An antibody Fv against this RNA-binding protein from a Clostridiales bacterium faces a mixed surface: acidic side chains sit among arginines, with hydrophobic residues alongside. A charge that suits one neighbour may repel the next. All structures and effects here come from computer prediction, not experiment.

Target: MRTIEVGDVVRSTQGRDRGRCFFVLEADARRVTLADGKLRKLASPKRKNRRHVTFVLRPDCPVRDKVLQGRLPIDAEVRKSLAALLAAGDAEG

Starting binder: VH: EVQLQQSGAELVKPGASVKLSCKASGYTSPGYNIYWVKQRPGQGPEWIGEIYVHLGLKKFNEKFKSKATLTVDKSSSTAYIQLSSLTSEDSAVYYCSSDVLNRVTSIPENYWGQGTTLTVSS VL: DVVMTQTPKFLLVSAGDRVTITCKASQSVEDDLAWYQQKPGQSPKLLIYYADTRLTGVPDRFTGSGYGTDFTFTISAVQAEDLAVYFCQQEEILPYTFGGGTKLEIK

The predicted pose of the binder on its target:
Amino acid sequence: MRTIEVGDVVRSTQGRDRGRCFFVLEADARRVTLADGKLRKLASPKRKNRRHVTFVLRPDCPVRDKVLQGRLPIDAEVRKSLAALLAAGDAEG
Amino acid sequence: EVQLQQSGAELVKPGASVKLSCKASGYTSPGYNIYWVKQRPGQGPEWIGEIYVHLGLKKFNEKFKSKATLTVDKSSSTAYIQLSSLTSEDSAVYYCSSDVLNRVTSIPENYWGQGTTLTVSS
Amino acid sequence: DVVMTQTPKFLLVSAGDRVTITCKASQSVEDDLAWYQQKPGQSPKLLIYYADTRLTGVPDRFTGSGYGTDFTFTISAVQAEDLAVYFCQQEEILPYTFGGGTKLEIK
């Protein structure tokens, strides 16, 4: 199993977020901080137990680059990036 | 190995402010938290809040929102807690702690500073 | 705030005894429950997270279980070195509250 890292896209497996995808903004040993720019905005991201998310992809995209550089992206670019990444994933598979 | 080195004991008068430090070293990843805990003698700990060092995002216990300010200096890898308008109720040991995922082994680890004793006395 | 009611407050046992400590949450915290050990004069040490998962290096005699509101921490055969205060902490609902602690002493 791939270890979830900052900048990854994950899917929630629990709660009202179940089935939705998010960027990982922060990660510690036990939890991840998630945002999608819509349901979980950058101003109020959701902290979830690592057991409650699954890995989707490690994107090559500007949003991930920003987060790795220690910069906070904005809601609009997160929404657009997720939409593009998930559409590409659906087409391939 | 991760180490959290906290500043030395403080003796201060009521009404003053104090800033306690927690210097972090040994991390192999930019993604880690620093959280703060207050513990008075014979009592269970109280979670004050946390800061994610890389992005500076914070979470707080609302009880401490007007009492404590959490900051981080990325260049020195030092987290700070500033306590204001001190009273005897603020006398406690203050701990910093961090939860780290070892990026090589993927093993979760948990580290605590040695604690800083704050005494507020008239 | 989620209130964590931890029982018992004090245990005096003999080496080799089985110890059971419980924490009850005032509302569901799912499996976001941790157990800490604090030996005299030391910082707390995380033993168990996700209610049932031992941190690497924690001896097998320490186990945890539970989900929702009722959680149990067990030491299967207490050793002299286990003299400590034990705390639960929920990590689901801000603020992440601790139980009141259980002081374990060994005869």
């Amino acid at each position: 199993m791939r270890t979830i890292e900052v900048g990854d896209v994950v899917r929630s497996t629990q709660g009202r977020d179940r089935g939705r995808c998010f960027f990982v903004l922060e990660a510690d040993a036990r939890r991840v901080t998630l945002a999608d720019g819509k349901l979980r905005k950058l101003a109020s991201p959701k902290r979830k137990n690592r057991r409650h998310v699954t890995f989707v992809l490690r994107p090559d995209c500007p949003v991930r680059d920003k987060v790795l550089q220690g910069r906070l992206p904005i809601d609009a670019e997160v929404r657009k990036s997720l939409a593009a990444l998930l559409a590409a994933g659906d087409a391939e598979g | 190995e991760v180490q959290l080195q906290q500043s030395g004991a403080e003796l201060v008068k009521p009404g003053a402010s104090v800033k306690l430090s927690c210097k972090a070293s040994g991390y192999t990843s930019p993604g880690y938290n620093i959280y703060w805990v207050k513990q008075r003698p014979g009592q269970g700990p109280e979670w004050i809040g946390e800061i994610y060092v890389h992005l500076g995002l914070k979470k707080f216990n609302e009880k401490f929102k007007s009492k404590a300010t959490l900051t981080v200096d990325k260049s020195s890898s030092t987290a700070y807690i500033q306590l204001s308008s001190l009273t005897s109720e603020d006398s406690a040991v203050y701990y910093c702690s961090s939860d780290v995922l070892n990026r090589v082994t993927s093993i979760p680890e948990n580290y605590w500073g040695q604690g800083t004793t704050l005494t507020v006395s008239s | 705030d989620v209130v964590m009611t931890q029982t018992p407050k004090f245990l005096l046992v003999s080496a080799g005894d089985r110890v059971t400590i419980t924490c009850k949450a005032s509302q569901s915290v799912e499996d976001d429950l941790a157990w800490y050990q604090q030996k005299p004069g030391q910082s707390p040490k995380l033993l168990i997270y996700y209610a049932d998962t031992r941190l690497t290096g924690v001896p097998d005699r320490f186990t945890g279980s539970g989900y929702g509101t009722d959680f149990t921490f067990t030491i299967s055969a207490v050793q002299a070195e286990d003299l400590a205060v034990y705390f639960c902490q929920q990590e689901e609902i801000l603020p992440y509250t601790f139980g009141g602690g259980t002081k374990l002493e060994i005869k």

Numbering is sequential along each chain. Binder residues are marked heavy or light; unmarked residues are the target's. Each design is compared with the parent, the best design so far.

Is the heavy E50→M + L55→K + V100→I design predicted to be the better binder?

Result: No, predicted worse. Heavy M50 loses the R47 salt bridge, heavy K55 gives up leucine's packing against L25, V67 and L72, and the pose shifts. That greasy patch probably suits a charge poorly.

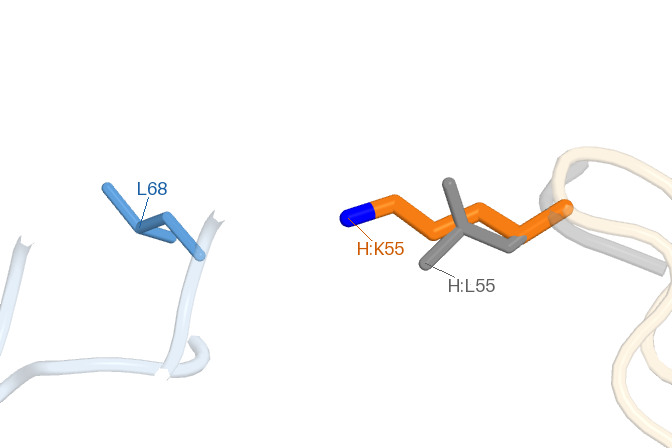
Heavy L55→K near L68, with the old binder overlaid on the new pose (old side chain gray, new orange, target blue). Here and below, any dashes link polar atoms that lie close in one sampled model; a bond that most other predictions lack is treated as absent in the text.

Is heavy E109→G + light D31→Q + light D52→F expected to tighten binding?

Result: No, predicted binding is weaker. Both light-chain aspartates lose salt bridges to R51, and light Q31 drops the hydrogen bonds to N49 and H52. This basic stretch seems to prefer acidic partners.

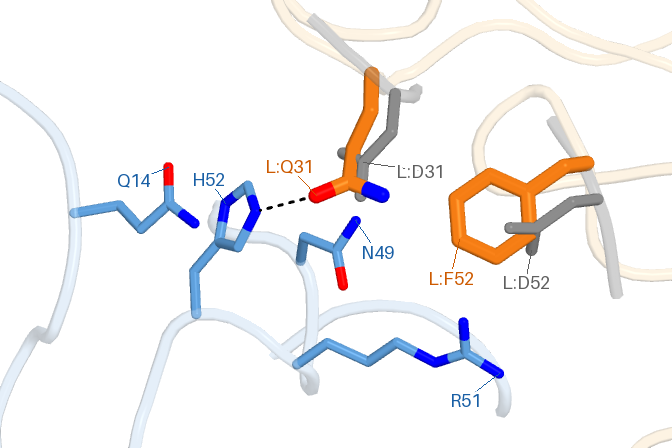
Light D31→Q + D52→F beside N49, R51 and H52.

Would predicted binding be better or worse after heavy Y52→E + D99→G?

Result: Worse, apparently. Heavy E52 loses tyrosine's hydrogen bond to the A27 backbone and sits near E26, where repulsion is plausible. Heavy G99 cannot pair with R30.

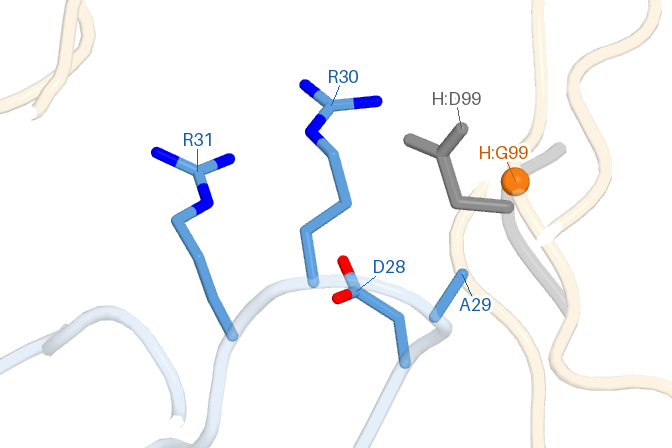
Heavy D99→G beside D28, A29 and R30.

True or false: heavy V100→I + light D31→E would cost the binder some predicted binding.

Result: False; it gains, and becomes the parent. Light E31, in CDR-L1, keeps the N49 and H52 hydrogen bonds without the R51 salt bridge, while heavy I100 still only grazes A29. Elsewhere, heavy K59 pairs with E26 and heavy D99 no longer crowds D28, either of which may help.

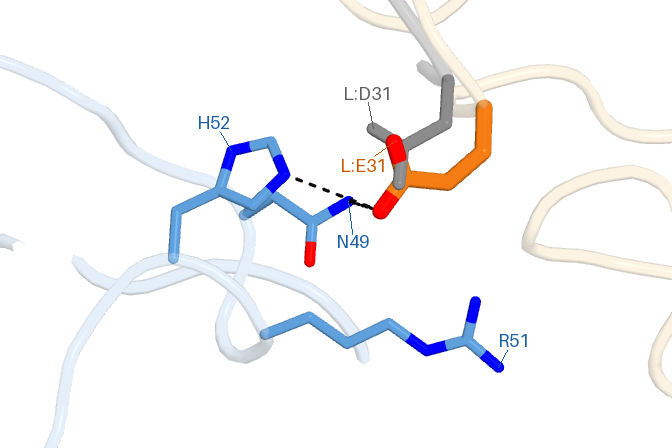
Light D31→E beside N49, R51 and H52.

Suppose heavy K59→E + heavy D99→Y + light Y50→Q are introduced. What happens to predicted binding?

Result: It weakens greatly. The heavy substitutions remove salt bridges to E26 and R30. Light Y50, in CDR-L2, packs against R30, N49 and R51 and hydrogen-bonds to the R30 backbone and N49; glutamine keeps almost none of this.

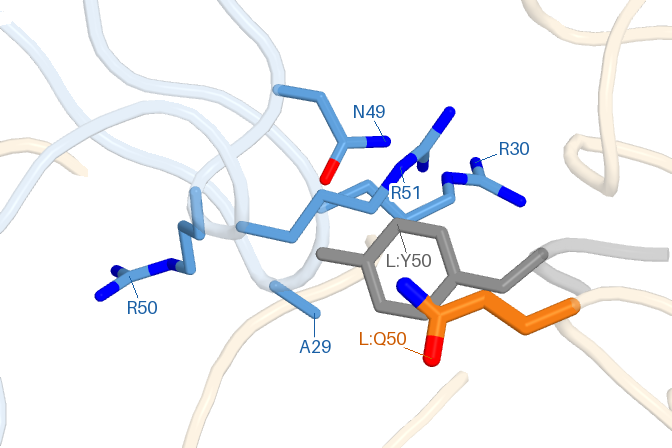
Light Y50→Q beside R30, N49 and R51.

Is the predicted effect of heavy Y52→G + L101→I on affinity positive, negative or null?

Result: Null; the parent stays. Heavy G52 gives up packing on E26, while heavy I101, in CDR-H3, adds T3 to leucine's contacts with A29 and R50. The two may offset each other.

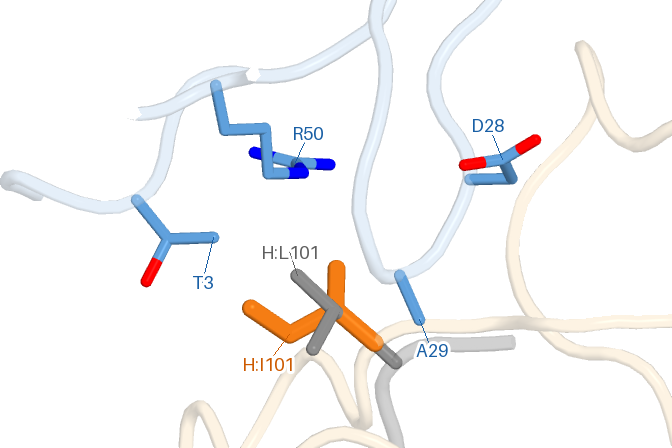
Heavy L101→I beside T3, A29 and R50.

Is heavy L101→I + P108→V predicted to make a better binder?

Result: No, far worse. Heavy V108 packs on A29, but heavy I101 misses R50 and heavy S106 loses its hydrogen bond to T3. Since the isoleucine is tolerated in the previous design, the proline may be shaping CDR-H3.

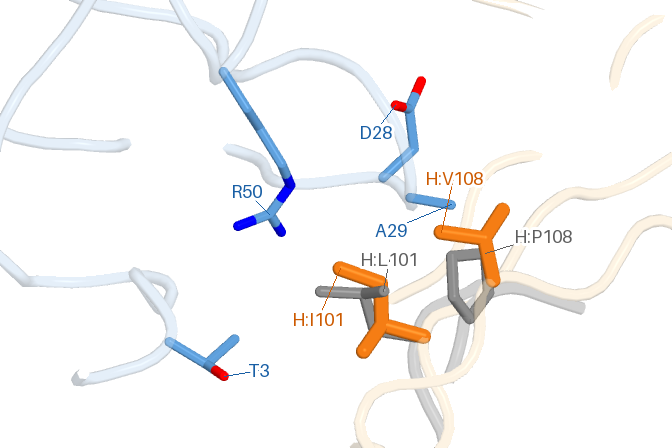
Heavy L101→I + P108→V near T3, A29 and R50.

Does heavy D99→S + L101→I give tighter modelled binding?

Result: No, it is essentially unchanged, and the parent stays. Heavy S99 trades the R30 salt bridge for a backbone-to-backbone hydrogen bond with A29, and heavy I101 reaches T3. That salt bridge appears replaceable.

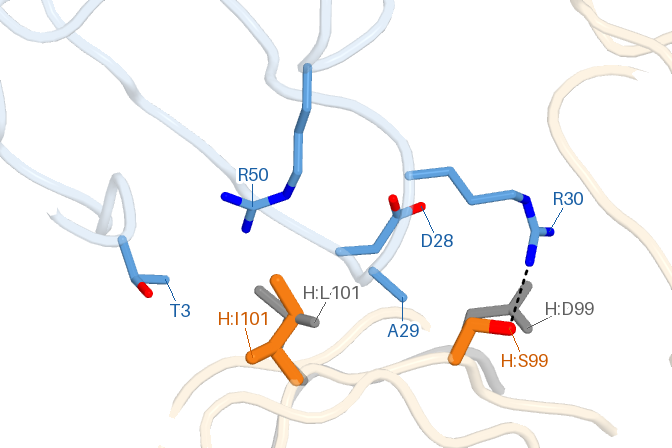
Heavy D99→S + L101→I beside T3, A29, R30 and R50.

Is the binder expected to bind better or worse after heavy Y52→I + I100→T + P108→V?

Result: Much worse. Heavy I52 adds packing on T33, heavy V108 packs on A29 and R30, and heavy T100 remains peripheral. Heavy K59 loses its E26 salt bridge, and suspicion again falls on removing the proline.

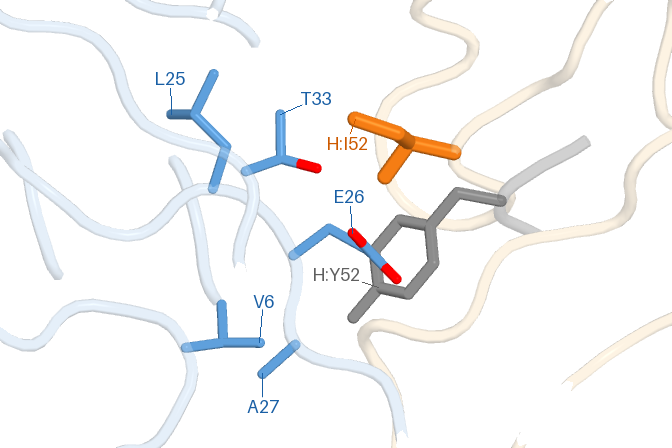
Heavy Y52→I beside E26 and T33.

True or false: heavy L101→V + light D52→L would reduce predicted binding.

Result: True, sharply. The shorter heavy V101 keeps A29 but loses R50, and light L52 loses aspartate's faint contact with R51. These small changes do not fully explain so large a drop.

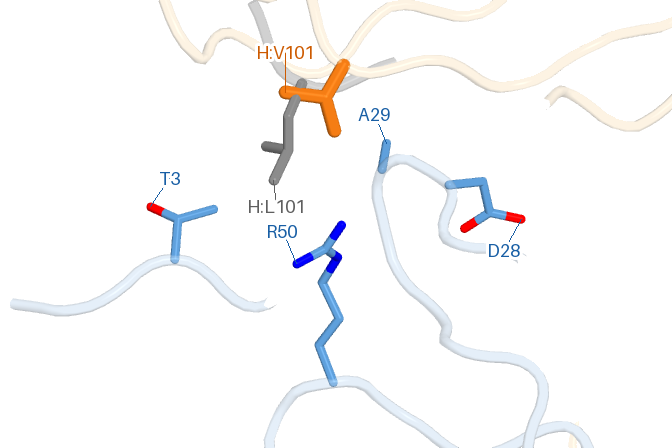
Heavy L101→V near A29 and R50.

Suppose the binder carries heavy D99→I + heavy L101→M + light E31→Q. How does modelled binding respond?

Result: It falls steeply. Heavy I99 replaces the R30 salt bridge with packing, and heavy M101 misses R50. Light Q31 again fails to hydrogen-bond to N49 and H52, suggesting that this position needs a carboxylate.

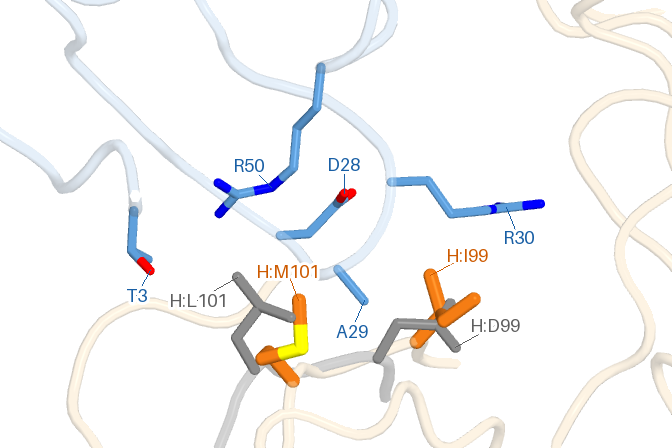
Heavy D99→I + L101→M near A29, R30 and R50.

What is the predicted effect on affinity of heavy N33→D + heavy L101→Q + light E30→D?

Result: Negative. Heavy D33 gains an R47 salt bridge but sits near both E26 and D28, probably at a cost. Heavy Q101 trades packing on A29 and R50 for a hydrogen bond to R50, while light D30 packs on H52.

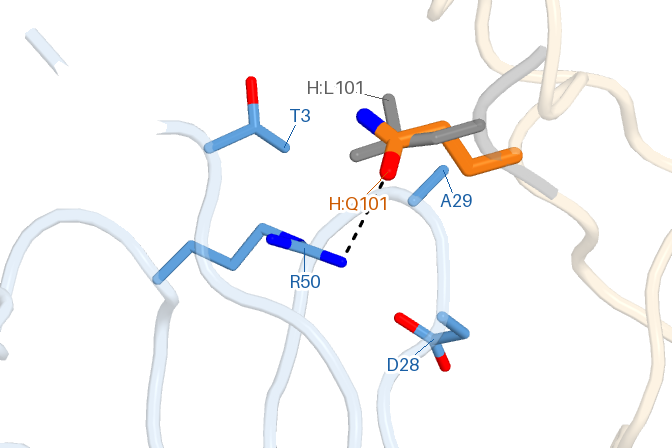
Heavy L101→Q near A29 and R50.

Is the heavy G31→F + N33→H + H54→N design predicted to be the better binder?

Result: Yes, and it becomes the parent. In CDR-H1, heavy F31 packs on V6 and L68, where glycine makes no steady contact, and heavy H33 hydrogen-bonds to E26 and D28, which asparagine does not. Heavy N54 loses histidine's L68 contacts but keeps hydrogen bonds to the V67 and G70 backbone. The credit cannot be divided.

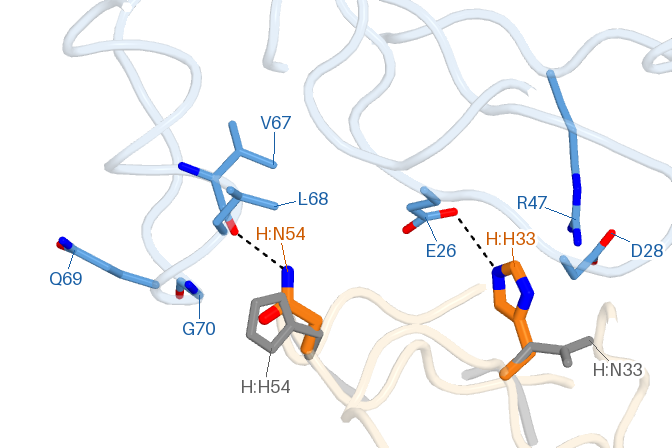
Heavy N33→H + H54→N beside E26, D28, V67 and G70.

Is heavy L57→Q + light Y49→R expected to bind more tightly than the parent?

Result: No, predicted binding is far weaker, and the binder cannot be placed reliably. In the parent, heavy L57 packs on E26 and L72, and framework light Y49 on R30. Losing that packing and setting arginine against arginine are plausible causes.

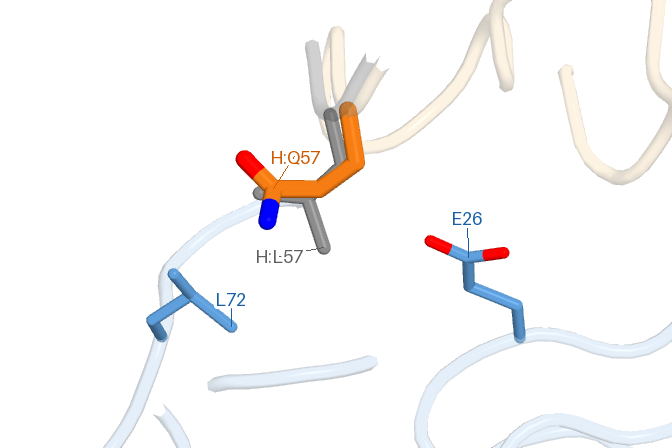
Heavy L57→Q near E26 and L72.

Would predicted binding be better or worse after heavy Y52→G + D99→S + L101→I?

Result: Better, and this is the new parent. Heavy G52 gives up the E26 and A27 contacts, heavy S99 swaps the R30 salt bridge for the A29 backbone bond, and heavy I101 extends from A29 to T3 and R50. Heavy E50 also gains a salt bridge to R31. These substitutions are neutral in pairs on the earlier parent, so the gain may need all three, or the altered CDR-H1.

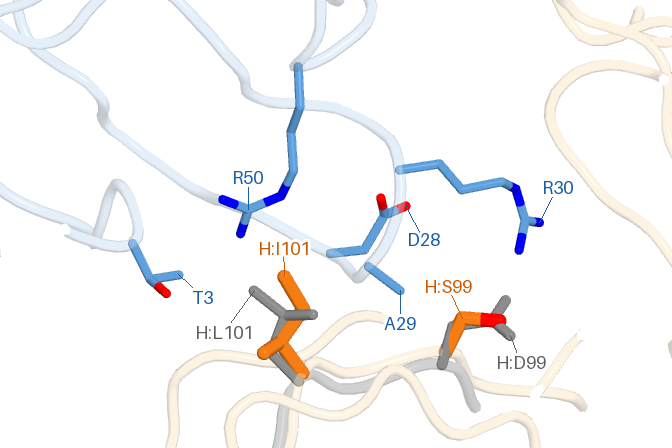
Heavy D99→S + L101→I beside T3, A29, R30 and R50.

True or false: heavy F31→I + heavy S99→E + light Y50→F would cost some predicted binding.

Result: True, a great deal. Heavy I31 loses V6 and L68. Heavy E99 trades the A29 backbone bond for an R30 salt bridge but approaches D28. Light F50 keeps the ring's packing but, lacking the hydroxyl, loses its hydrogen bonds.

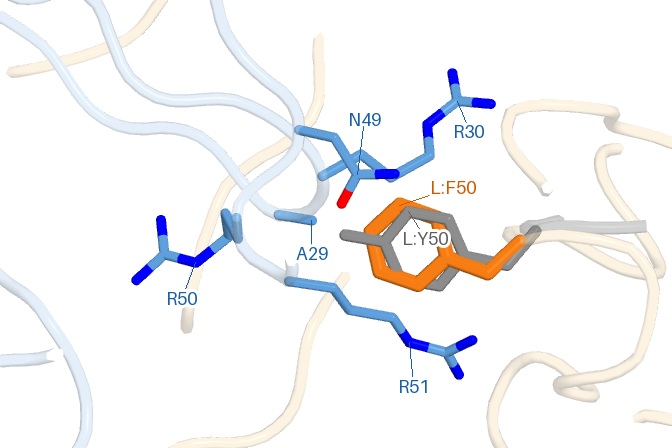
Light Y50→F beside R30, N49 and R51.

Suppose heavy G52→D + light Y50→D + light D52→N are introduced. What happens to predicted binding?

Result: It weakens greatly. Heavy D52 puts an acid beside E26, and light N52 loses touch with R51. Light D50 gains an R51 salt bridge but sheds tyrosine's broad packing, which charge pairing seemingly cannot replace.

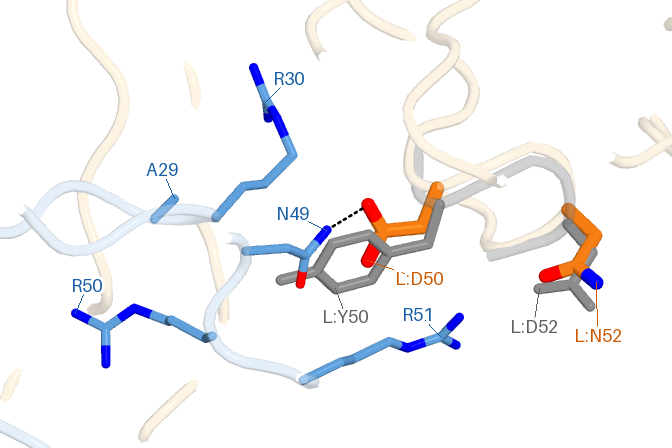
Light Y50→D + D52→N near R30, N49 and R51.

The best design carries heavy G31→F + N33→H + Y52→G + H54→N + D99→S + V100→I + L101→I and light D31→E. It has a confidently modelled interface and is predicted to bind far better than the start.

Final binder: VH: EVQLQQSGAELVKPGASVKLSCKASGYTSPFYHIYWVKQRPGQGPEWIGEIGVNLGLKKFNEKFKSKATLTVDKSSSTAYIQLSSLTSEDSAVYYCSSSIINRVTSIPENYWGQGTTLTVSS VL: DVVMTQTPKFLLVSAGDRVTITCKASQSVEEDLAWYQQKPGQSPKLLIYYADTRLTGVPDRFTGSGYGTDFTFTISAVQAEDLAVYFCQQEEILPYTFGGGTKLEIK

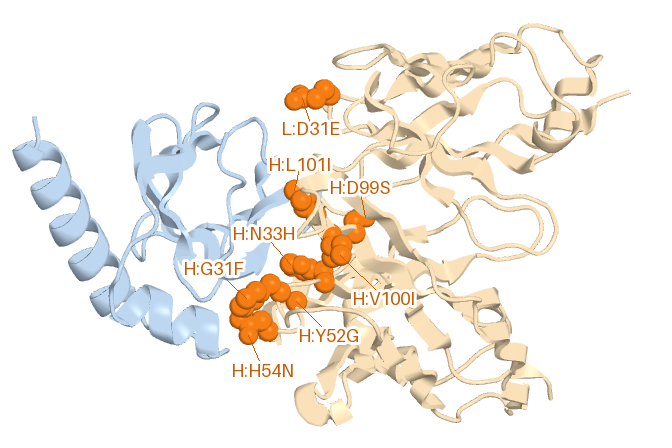
The final complex, target pale blue and binder pale orange, with side chains that differ from the start as orange spheres.

The predictions favor hydrophobic cover from heavy F31 over V6 and L68, heavy L55 and L57 over L25 and L72, and heavy I101 over T3, A29 and R50. Near E26 and D28, they favor histidine at heavy 33 and small, uncharged residues at heavy 52 and 99. The target's basic stretches suit tyrosines at light 49 and 50 and acids at heavy 50 (R31, R47), light 91 (R30) and light 31 (N49, H52).

Though the substitutions are only tried in combination, the predictions argue against new acids beside E26 or D28, polar replacements for the CDR-H2 leucines, and losing light Y50, light D52 or heavy P108.